A nanobody against a Buttiauxella ubiquitin-like domain

The target is a ubiquitin-like domain-containing protein from an unclassified Buttiauxella.

Target sequence: MQINFVDENDSEFSLDVESADTILNVKSRIADNTGVSIDRIRLVYNGKVLDEGLTLGVYNIADGATINIV

Starting nanobody, numbered sequentially along the chain: QVQLQESGGGLVQAGGSLRLSCAASGRTFSTITMGWFRQAPGKEREFVATIWVSSDRTYYTDSVKGRFTISRDNAKNTVYLQMNSLKPDDTAVYYCAALVIIYSSSGIREVETYWGQGTQVTVSS

Structure prediction before any mutation:
């Protein structure tokens, strides 16, 4: 599925991910894409900070969703 | 600390409209988002809508898209939720929420959520 990411500067990009991917896996791919350290990446979806140990599926994040990077 | 005060709840018939307000006070200069959650009896608190302070980007849960509009007053630390075409399933306590950046003395960035006390919305059939 394709998920959109928006950072603090309103810059956007997308990643192709799976519902079984952990939030940590997603942060790792963002780090690879942007050069930003994983420790400096926090993901926010529907007003909640996403827990690294949980999956996109646990949060019911579906194709075309937008996740914000803080 | 951020303090959030909701208002505008009440009883309305199905198909009607209400406008909720949330005024923020205290240390609001580091606020990332303001938004609304709701909790119906016997259910978990669920996301309704959020607005990003820096960009005015808005996000909604699917069940309210096209019916609810979140907005913000730039001159006041106030967020609004315009609720149109209300349904009995919208009956809940509506909570204002703010995500705020907090920095440790070492400069480590943390995010905290602040909640209002809630305002009751009841939609009768």
């Amino acid at each position: 599925m394709q998920i959109n990411f928006v950072d603090e500067n309103d810059s956007e990009f997308s990643l192709d991910v799976e519902s079984a991917d952990t939030i940590l896996n997603v942060k790792s791919r963002i780090a690879d894409n942007t050069g930003v350290s994983i420790d400096r990446i926090r993901l926010v979806y529907n007003g909640k900070v996403l827990d690294e140990g949980l999956t996109l599926g646990v949060y019911n994040i579906a194709d075309g969703a937008t996740i914000n990077i803080v | 600390q951020v303090q959030l005060q909701e208002s505008g709840g009440g009883l309305v018939q199905a198909g009607g409209s209400l406008r909720l307000s949330c005024a923020a006070s205290g240390r609001t200069f580091s606020t990332i988002t303001m938004g609304w959650f709701r909790q119906a009896p016997g259910k978990e608190r669920e996301f309704v809508a959020t607005i990003w302070v820096s960009s005015d980007r808005t996000y909604y849960t699917d069940s309210v898209k096209g019916r609810f509009t979140i907005s913000r007053d730039n001159a006041k630390n106030t967020v609004y939720l315009q609720m149109n075409s209300l349904k009995p399933d919208d009956t809940a306590v509506y909570y204002c929420a703010a995500l705020v950046i907090i920095y440790s003395s070492s400069g480590i960035r943390e995010v905290e959520t602040y909640w209002g006390q809630g305002t009751q919305v009841t939609v009768s059939s």

All structures and binding effects here are computed predictions, not measurements.

Relative to the starting nanobody, W52→F + I108→G + V111→I greatly strengthens the predicted association. In CDR2, F52 keeps tryptophan's contacts with target V44 and N68 but gives up target V70, as does binder R109. In CDR3, the larger I111 reaches target R42 as well as V49, while position 108 has no steady contact before or after. Better nonpolar fit may explain the gain, though no mutation can be credited alone. This variant becomes the parent, the best design so far and the basis for further trials.

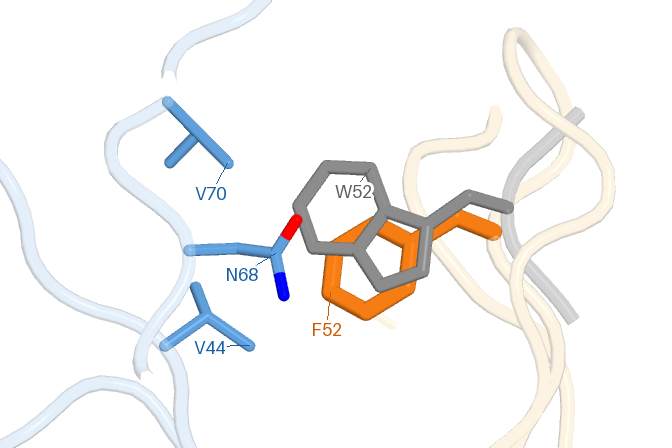
W52→F beside target V44, N68 and V70, with the old side chain gray, the new one orange and target residues blue. Each close-up shows one of several predicted models, with close polar atoms joined by dashes; only those that persist from model to model count as bonds in the text.

Introducing L99→P + I102→V brings a steep decline in predicted binding. In the parent's CDR3, L99 rests against target V44, G47 and V49, whereas I102 has no lasting partner. The variant cannot be placed reliably, but proline would shorten the nonpolar contact and constrain the loop's backbone. The parent stays.

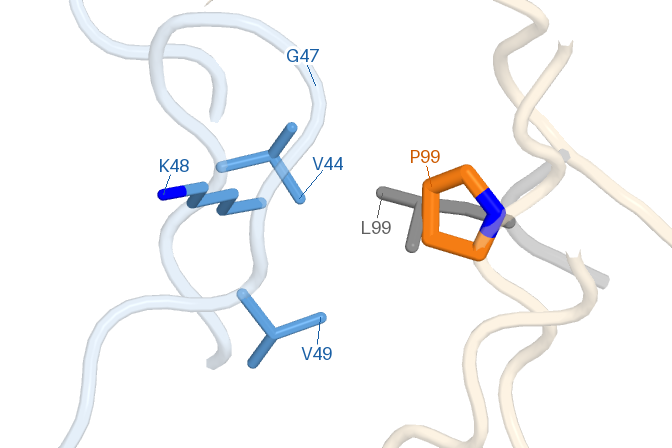
L99→P overlaid on the parent's pose, with target V44, G47, K48 and V49.

As a result of I32→K + T50→L + S55→T, predicted affinity falls sharply, and the set is dropped. The parent's CDR1 residue I32 covers target V70, while T50 and S55 in CDR2 graze target G47 and D10, respectively. No dependable complex emerges. Lysine may put charge against a nonpolar patch, and leucine may crowd the target backbone.

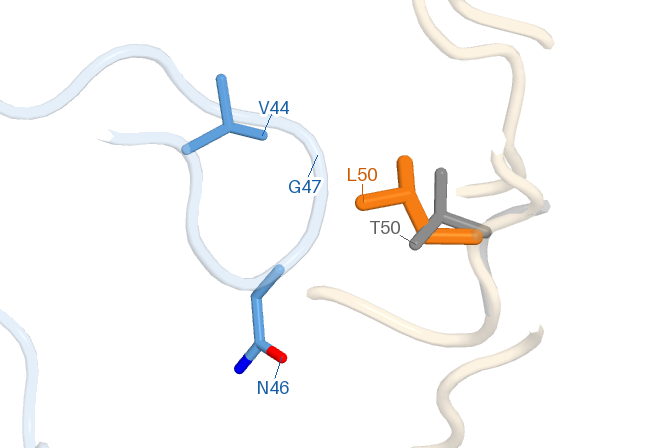
T50→L overlaid on the parent's pose, with target V44, N46 and G47.

For S55→L + Y59→L + R109→L, modelled binding is far worse than the parent's, and the pose is uncertain. Replacing R109 in CDR3 removes a positive charge close to target R42, which might seem helpful. However, leucine at CDR2 position 59 cannot reproduce tyrosine's hydrogen bond to target N68 and may fit T66 less well. S55, at the edge of target D10, also loses its polarity.

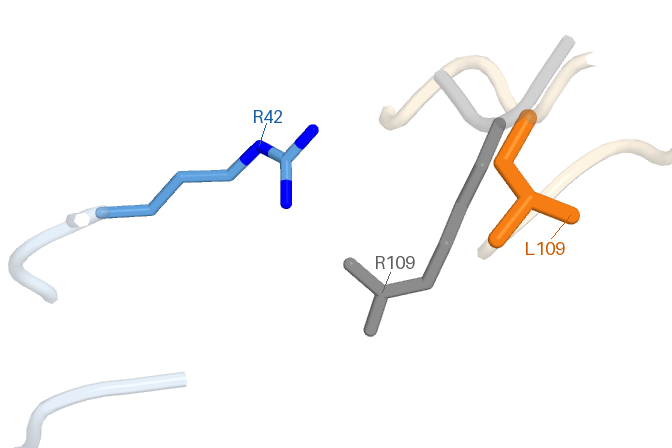
R109→L overlaid on the parent's pose, with target R42.

Set against the parent, I32→R + F52→Y + I111→E is far inferior in predicted binding and has no reliable pose. All three mutations add polarity at packing sites: I32 meets target V70, F52 meets target V44 and N68, and I111 meets target R42 and V49. Glutamate could pair with that arginine, but burying polar groups against valines plausibly costs more than it returns.

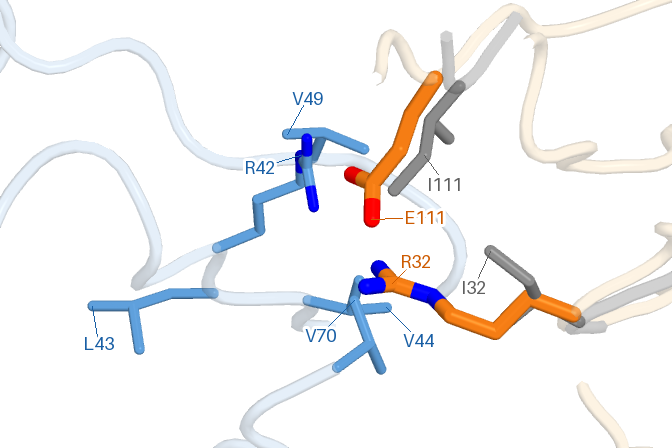
I111→E and I32→R overlaid on the parent's pose, with target R42, L43, V44, V49 and V70.

The S30→N + I102→V + S104→E variant is predicted to bind more tightly than the parent, and replaces it. None of these CDR1 and CDR3 positions touches the target steadily before or after, so contacts do not explain the gain. The presence of I102→V here points to proline as the likelier problem in the earlier pair.

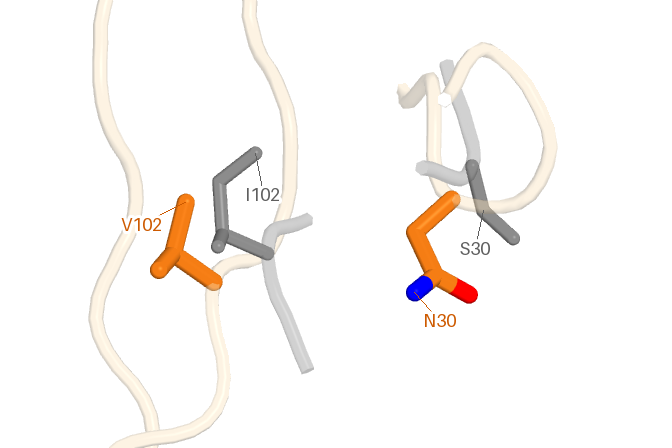
S30→N and I102→V, with no target residue near enough to draw.

Relative to this parent, T31→I + S105→Y strengthens the predicted association, and both mutations are kept. Position 31 still has no steady contact, while Y105 in CDR3 now brushes target R42. Binder R109 also gains a salt bridge to target E8 and packing against V70, so the benefit may come indirectly, through the seating of the loop.

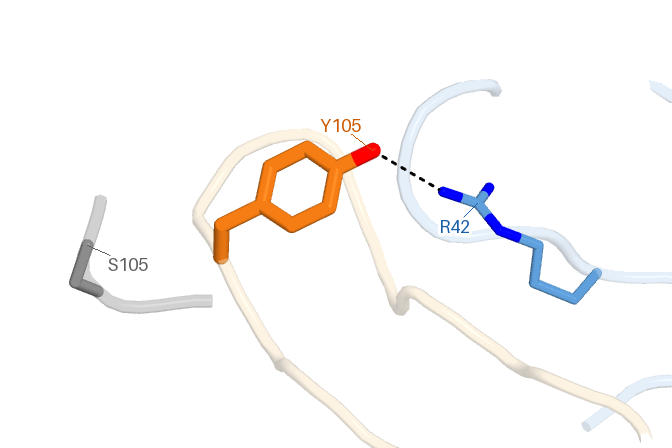
S105→Y near target R42, with the old binder overlaid on the new pose.

Introducing T50→W + E104→K + G108→S produces a large decline in predicted binding, with no trustworthy pose. In the current parent, E104 forms a salt bridge with target R40, which lysine would turn into repulsion. Binder T50 skims target G47, and binder G108 skims target D39, R40 and R42, so added bulk could interfere at either site. The parent is retained.

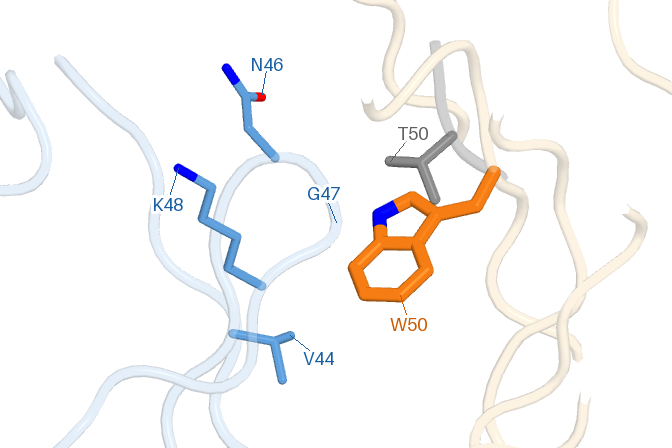
T50→W with target V44, N46, G47 and K48.

With L99→D + I101→V + G108→N, computed affinity decreases greatly and the binding geometry is unresolved. The parent's L99 lies across target V44, G47, K48 and V49, where aspartate would probably be costly to strip of water. Asparagine may also crowd target D39, R40 and R42. Binder I101 has no steady contact to lose.

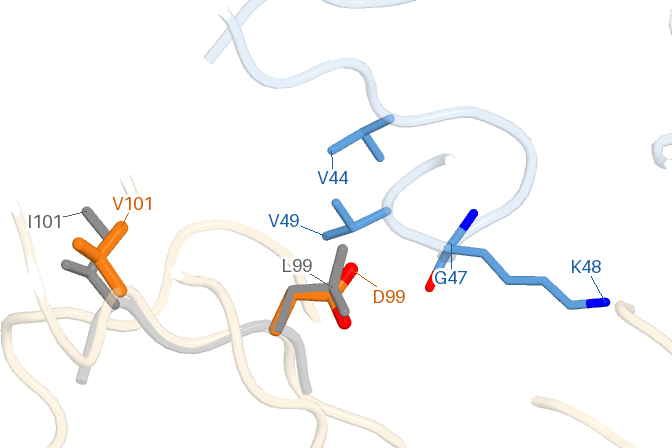
L99→D and I101→V overlaid on the parent's pose, with target V44, G47, K48 and V49.

For R57→H + Y105→S + R109→E, predicted binding is far worse than the parent's, and the nanobody sits differently. R57 in CDR2 packs against target V6 and forms salt bridges with D10 and E12, whereas histidine only rests against target N9 and D10. S105 loses the light touch on target R42. E109 pairs with that arginine but gives up its backbone hydrogen bond and the contacts with target E8 and V70. The new charge pair apparently cannot offset these losses.

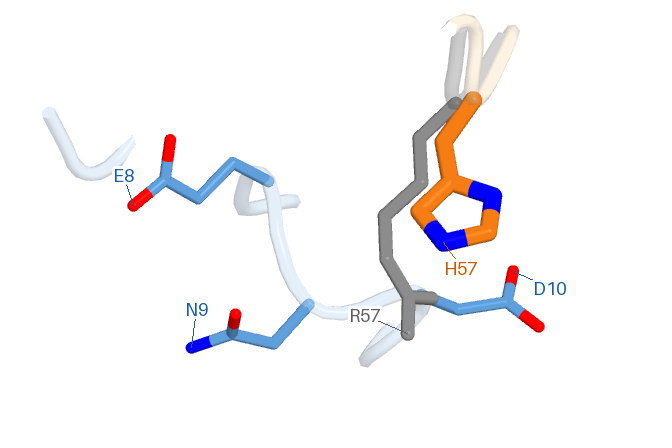
R57→H near target E8, N9 and D10, with the old binder overlaid on the new pose.

Compared with the parent, F52→L + G107→V + R109→K shows markedly inferior modelled binding. L52 retains target N68 but loses V44. K109 keeps the backbone hydrogen bond to target R42 but loses E8 and V70, suggesting that charge alone does not replace arginine's reach. Binder position 107 still grazes target D39 and R40, and binder framework residue F37 loses target G47.

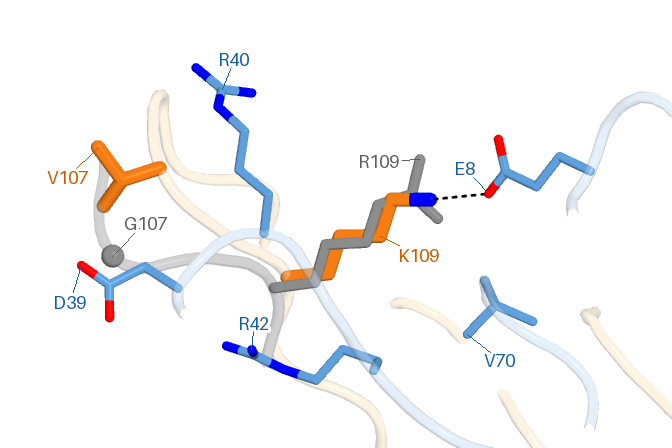
R109→K and G107→V with target E8, D39, R40, R42 and V70.

The S55→D + G108→S variant is expected to bind much less tightly than the parent, and cannot be positioned with confidence. Aspartate would bring a like charge near target D10. Serine would add bulk beside target D39, R40 and R42 while restricting backbone shapes open to glycine. Either could be responsible.

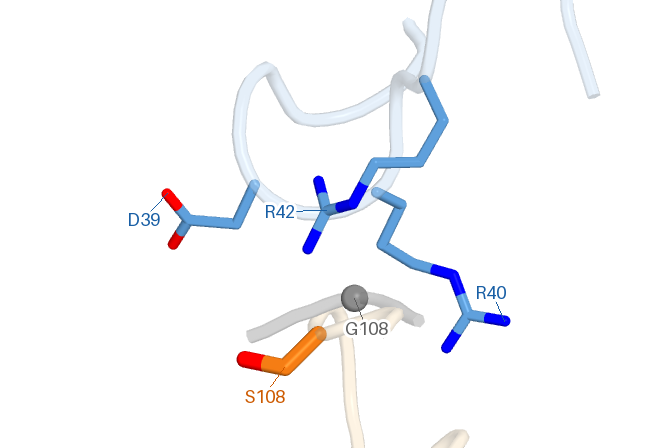
G108→S overlaid on the parent's pose, with target D39, R40 and R42.

Relative to the parent, S55→G + L99→A greatly weakens the predicted association and leaves the pose in doubt. S55 has only a marginal contact with target D10, although glycine could loosen CDR2. The likelier cost is that alanine is too short to cover target V44 and G47 through V49.

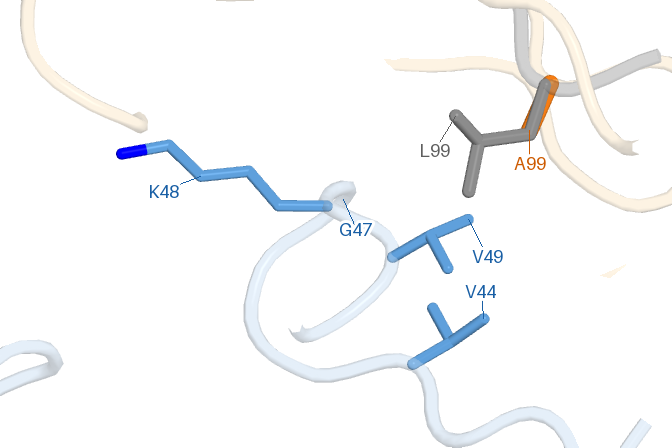
L99→A overlaid on the parent's pose, with target V44, G47, K48 and V49.

Introducing L99→Y + R109→T gives a severe decline in predicted binding, without a credible complex. Tyrosine's rigid ring may not fit leucine's place beside target V44 and V49. Threonine also lacks the charge and length with which R109 engages target E8 and V70.

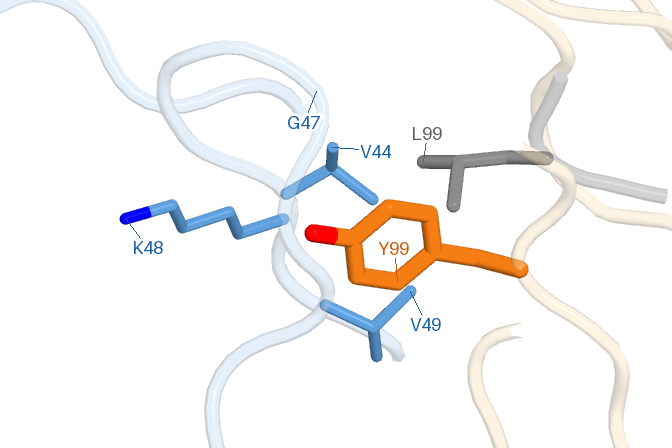
L99→Y with target V44, G47, K48 and V49.

As a result of L99→F + R109→G, predicted affinity drops steeply, and no pose is convincing. Phenylalanine keeps the side chain facing target V44 nonpolar, so shape may matter as well. Yet glycine removes the arginine that pairs with target E8, so neither aromatic trial isolates the ring's effect.

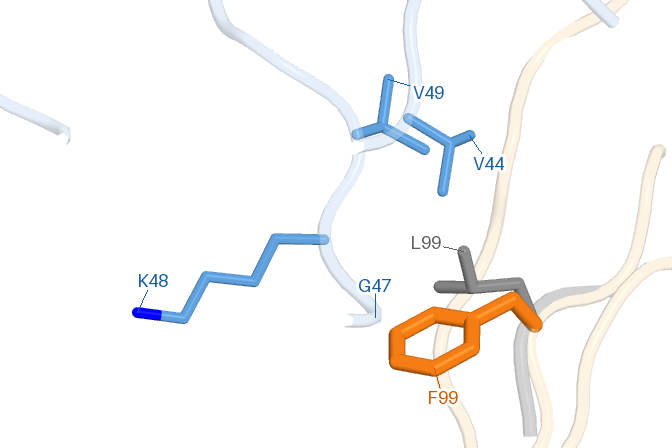
L99→F overlaid on the parent's pose, with target V44, G47, K48 and V49.

For L99→E + G108→E, computed binding is far worse than the parent's, and the pose shifts. E99 keeps target V44 but leaves G47 through V49 to hydrogen-bond with N68, while E108 only brushes target R42. The binder's framework follows: F37 moves from target G47 and K48 to N46, and F47 from target N46 to T66. Binder F52 gains target V6. The new contacts seem a poor exchange for leucine's packing.

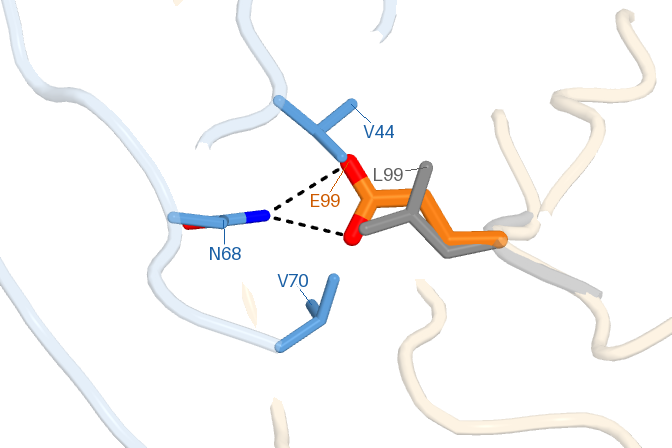
L99→E near target V44, N68 and V70, with the old binder overlaid on the new pose.

Set against the parent, R57→F + Y59→M + I111→V is far inferior in predicted binding, and its placement is uncertain. Phenylalanine cannot form salt bridges with target D10 and E12, and methionine is a poor hydrogen-bond partner for target N68. Valine restores the starting residue at 111, which reached target V49 but not R42.

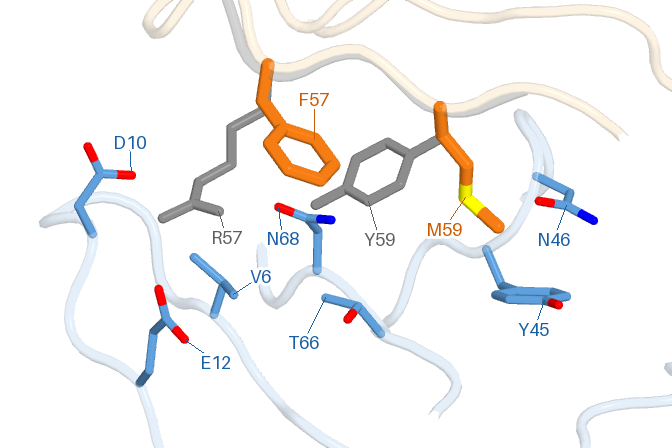
R57→F and Y59→M overlaid on the parent's pose, with target V6, D10, E12, Y45, N46, T66 and N68.

The Y59→W + Y105→L + R109→K variant is expected to bind much less tightly than the parent. W59 keeps target T66 but loses N68, and L105 no longer brushes target R42. K109 packs against target R40 and hydrogen-bonds to the backbones of R40 and V70, but loses the E8 salt bridge. Binder G107 gains a backbone hydrogen bond to target R40, and binder E110 a salt bridge to target R42. These additions apparently do not repay what is lost.

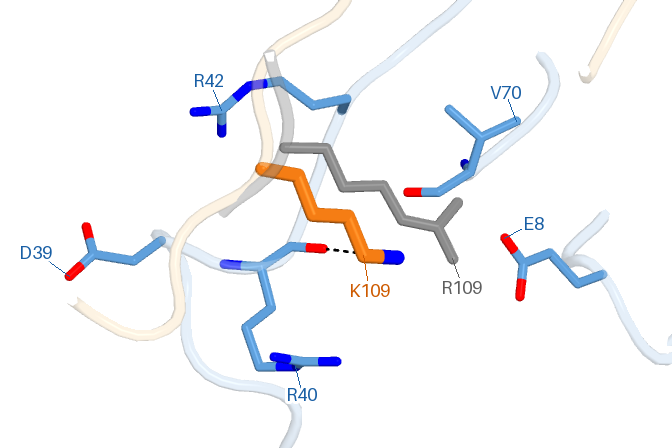
R109→K with target E8, D39, R40, R42 and V70.

The best design overall carries S30→N + T31→I + W52→F + I102→V + S104→E + S105→Y + I108→G + V111→I. Its interface is modelled with confidence, and its predicted binding is far better than that of the start.

Its sequence: QVQLQESGGGLVQAGGSLRLSCAASGRTFNIITMGWFRQAPGKEREFVATIFVSSDRTYYTDSVKGRFTISRDNAKNTVYLQMNSLKPDDTAVYYCAALVIVYEYSGGREIETYWGQGTQVTVSS

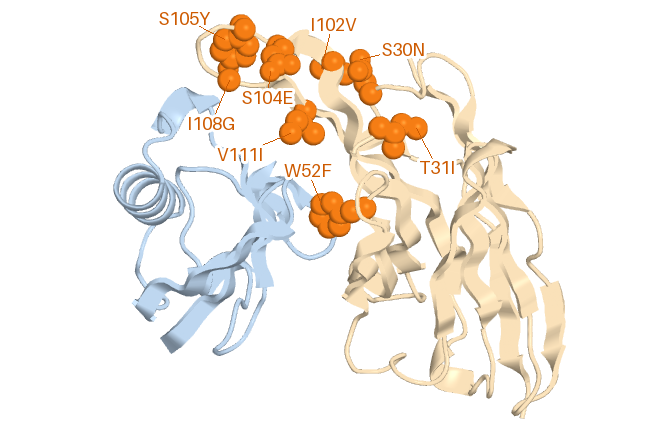
The whole final complex, with the target pale blue, the binder pale orange and side chains that differ from the start as orange spheres.

The predictions favor a binder that covers the target's strand valines with well-fitted nonpolar side chains: I32 on V70, F52 on V44, L99 on V44 and V49, and I111 on V49 and nearby R42. Binder framework residues F37 and F47 cover target N46 through K48. Around this core, the favored polar partners are binder R57 for target D10 and E12, binder R109 for target E8, binder E104 for target R40, and binder Y59 for target N68.

Because mutations are tested in groups, each preference remains an inference. The predictions favor keeping leucine at binder position 99, glycine at 108 and small residues at 50 and 55. They disfavor placing charge on the valine patch, setting like charges beside target D10 or R40, and trading away the two arginines or Y59, even when new contacts appear in return.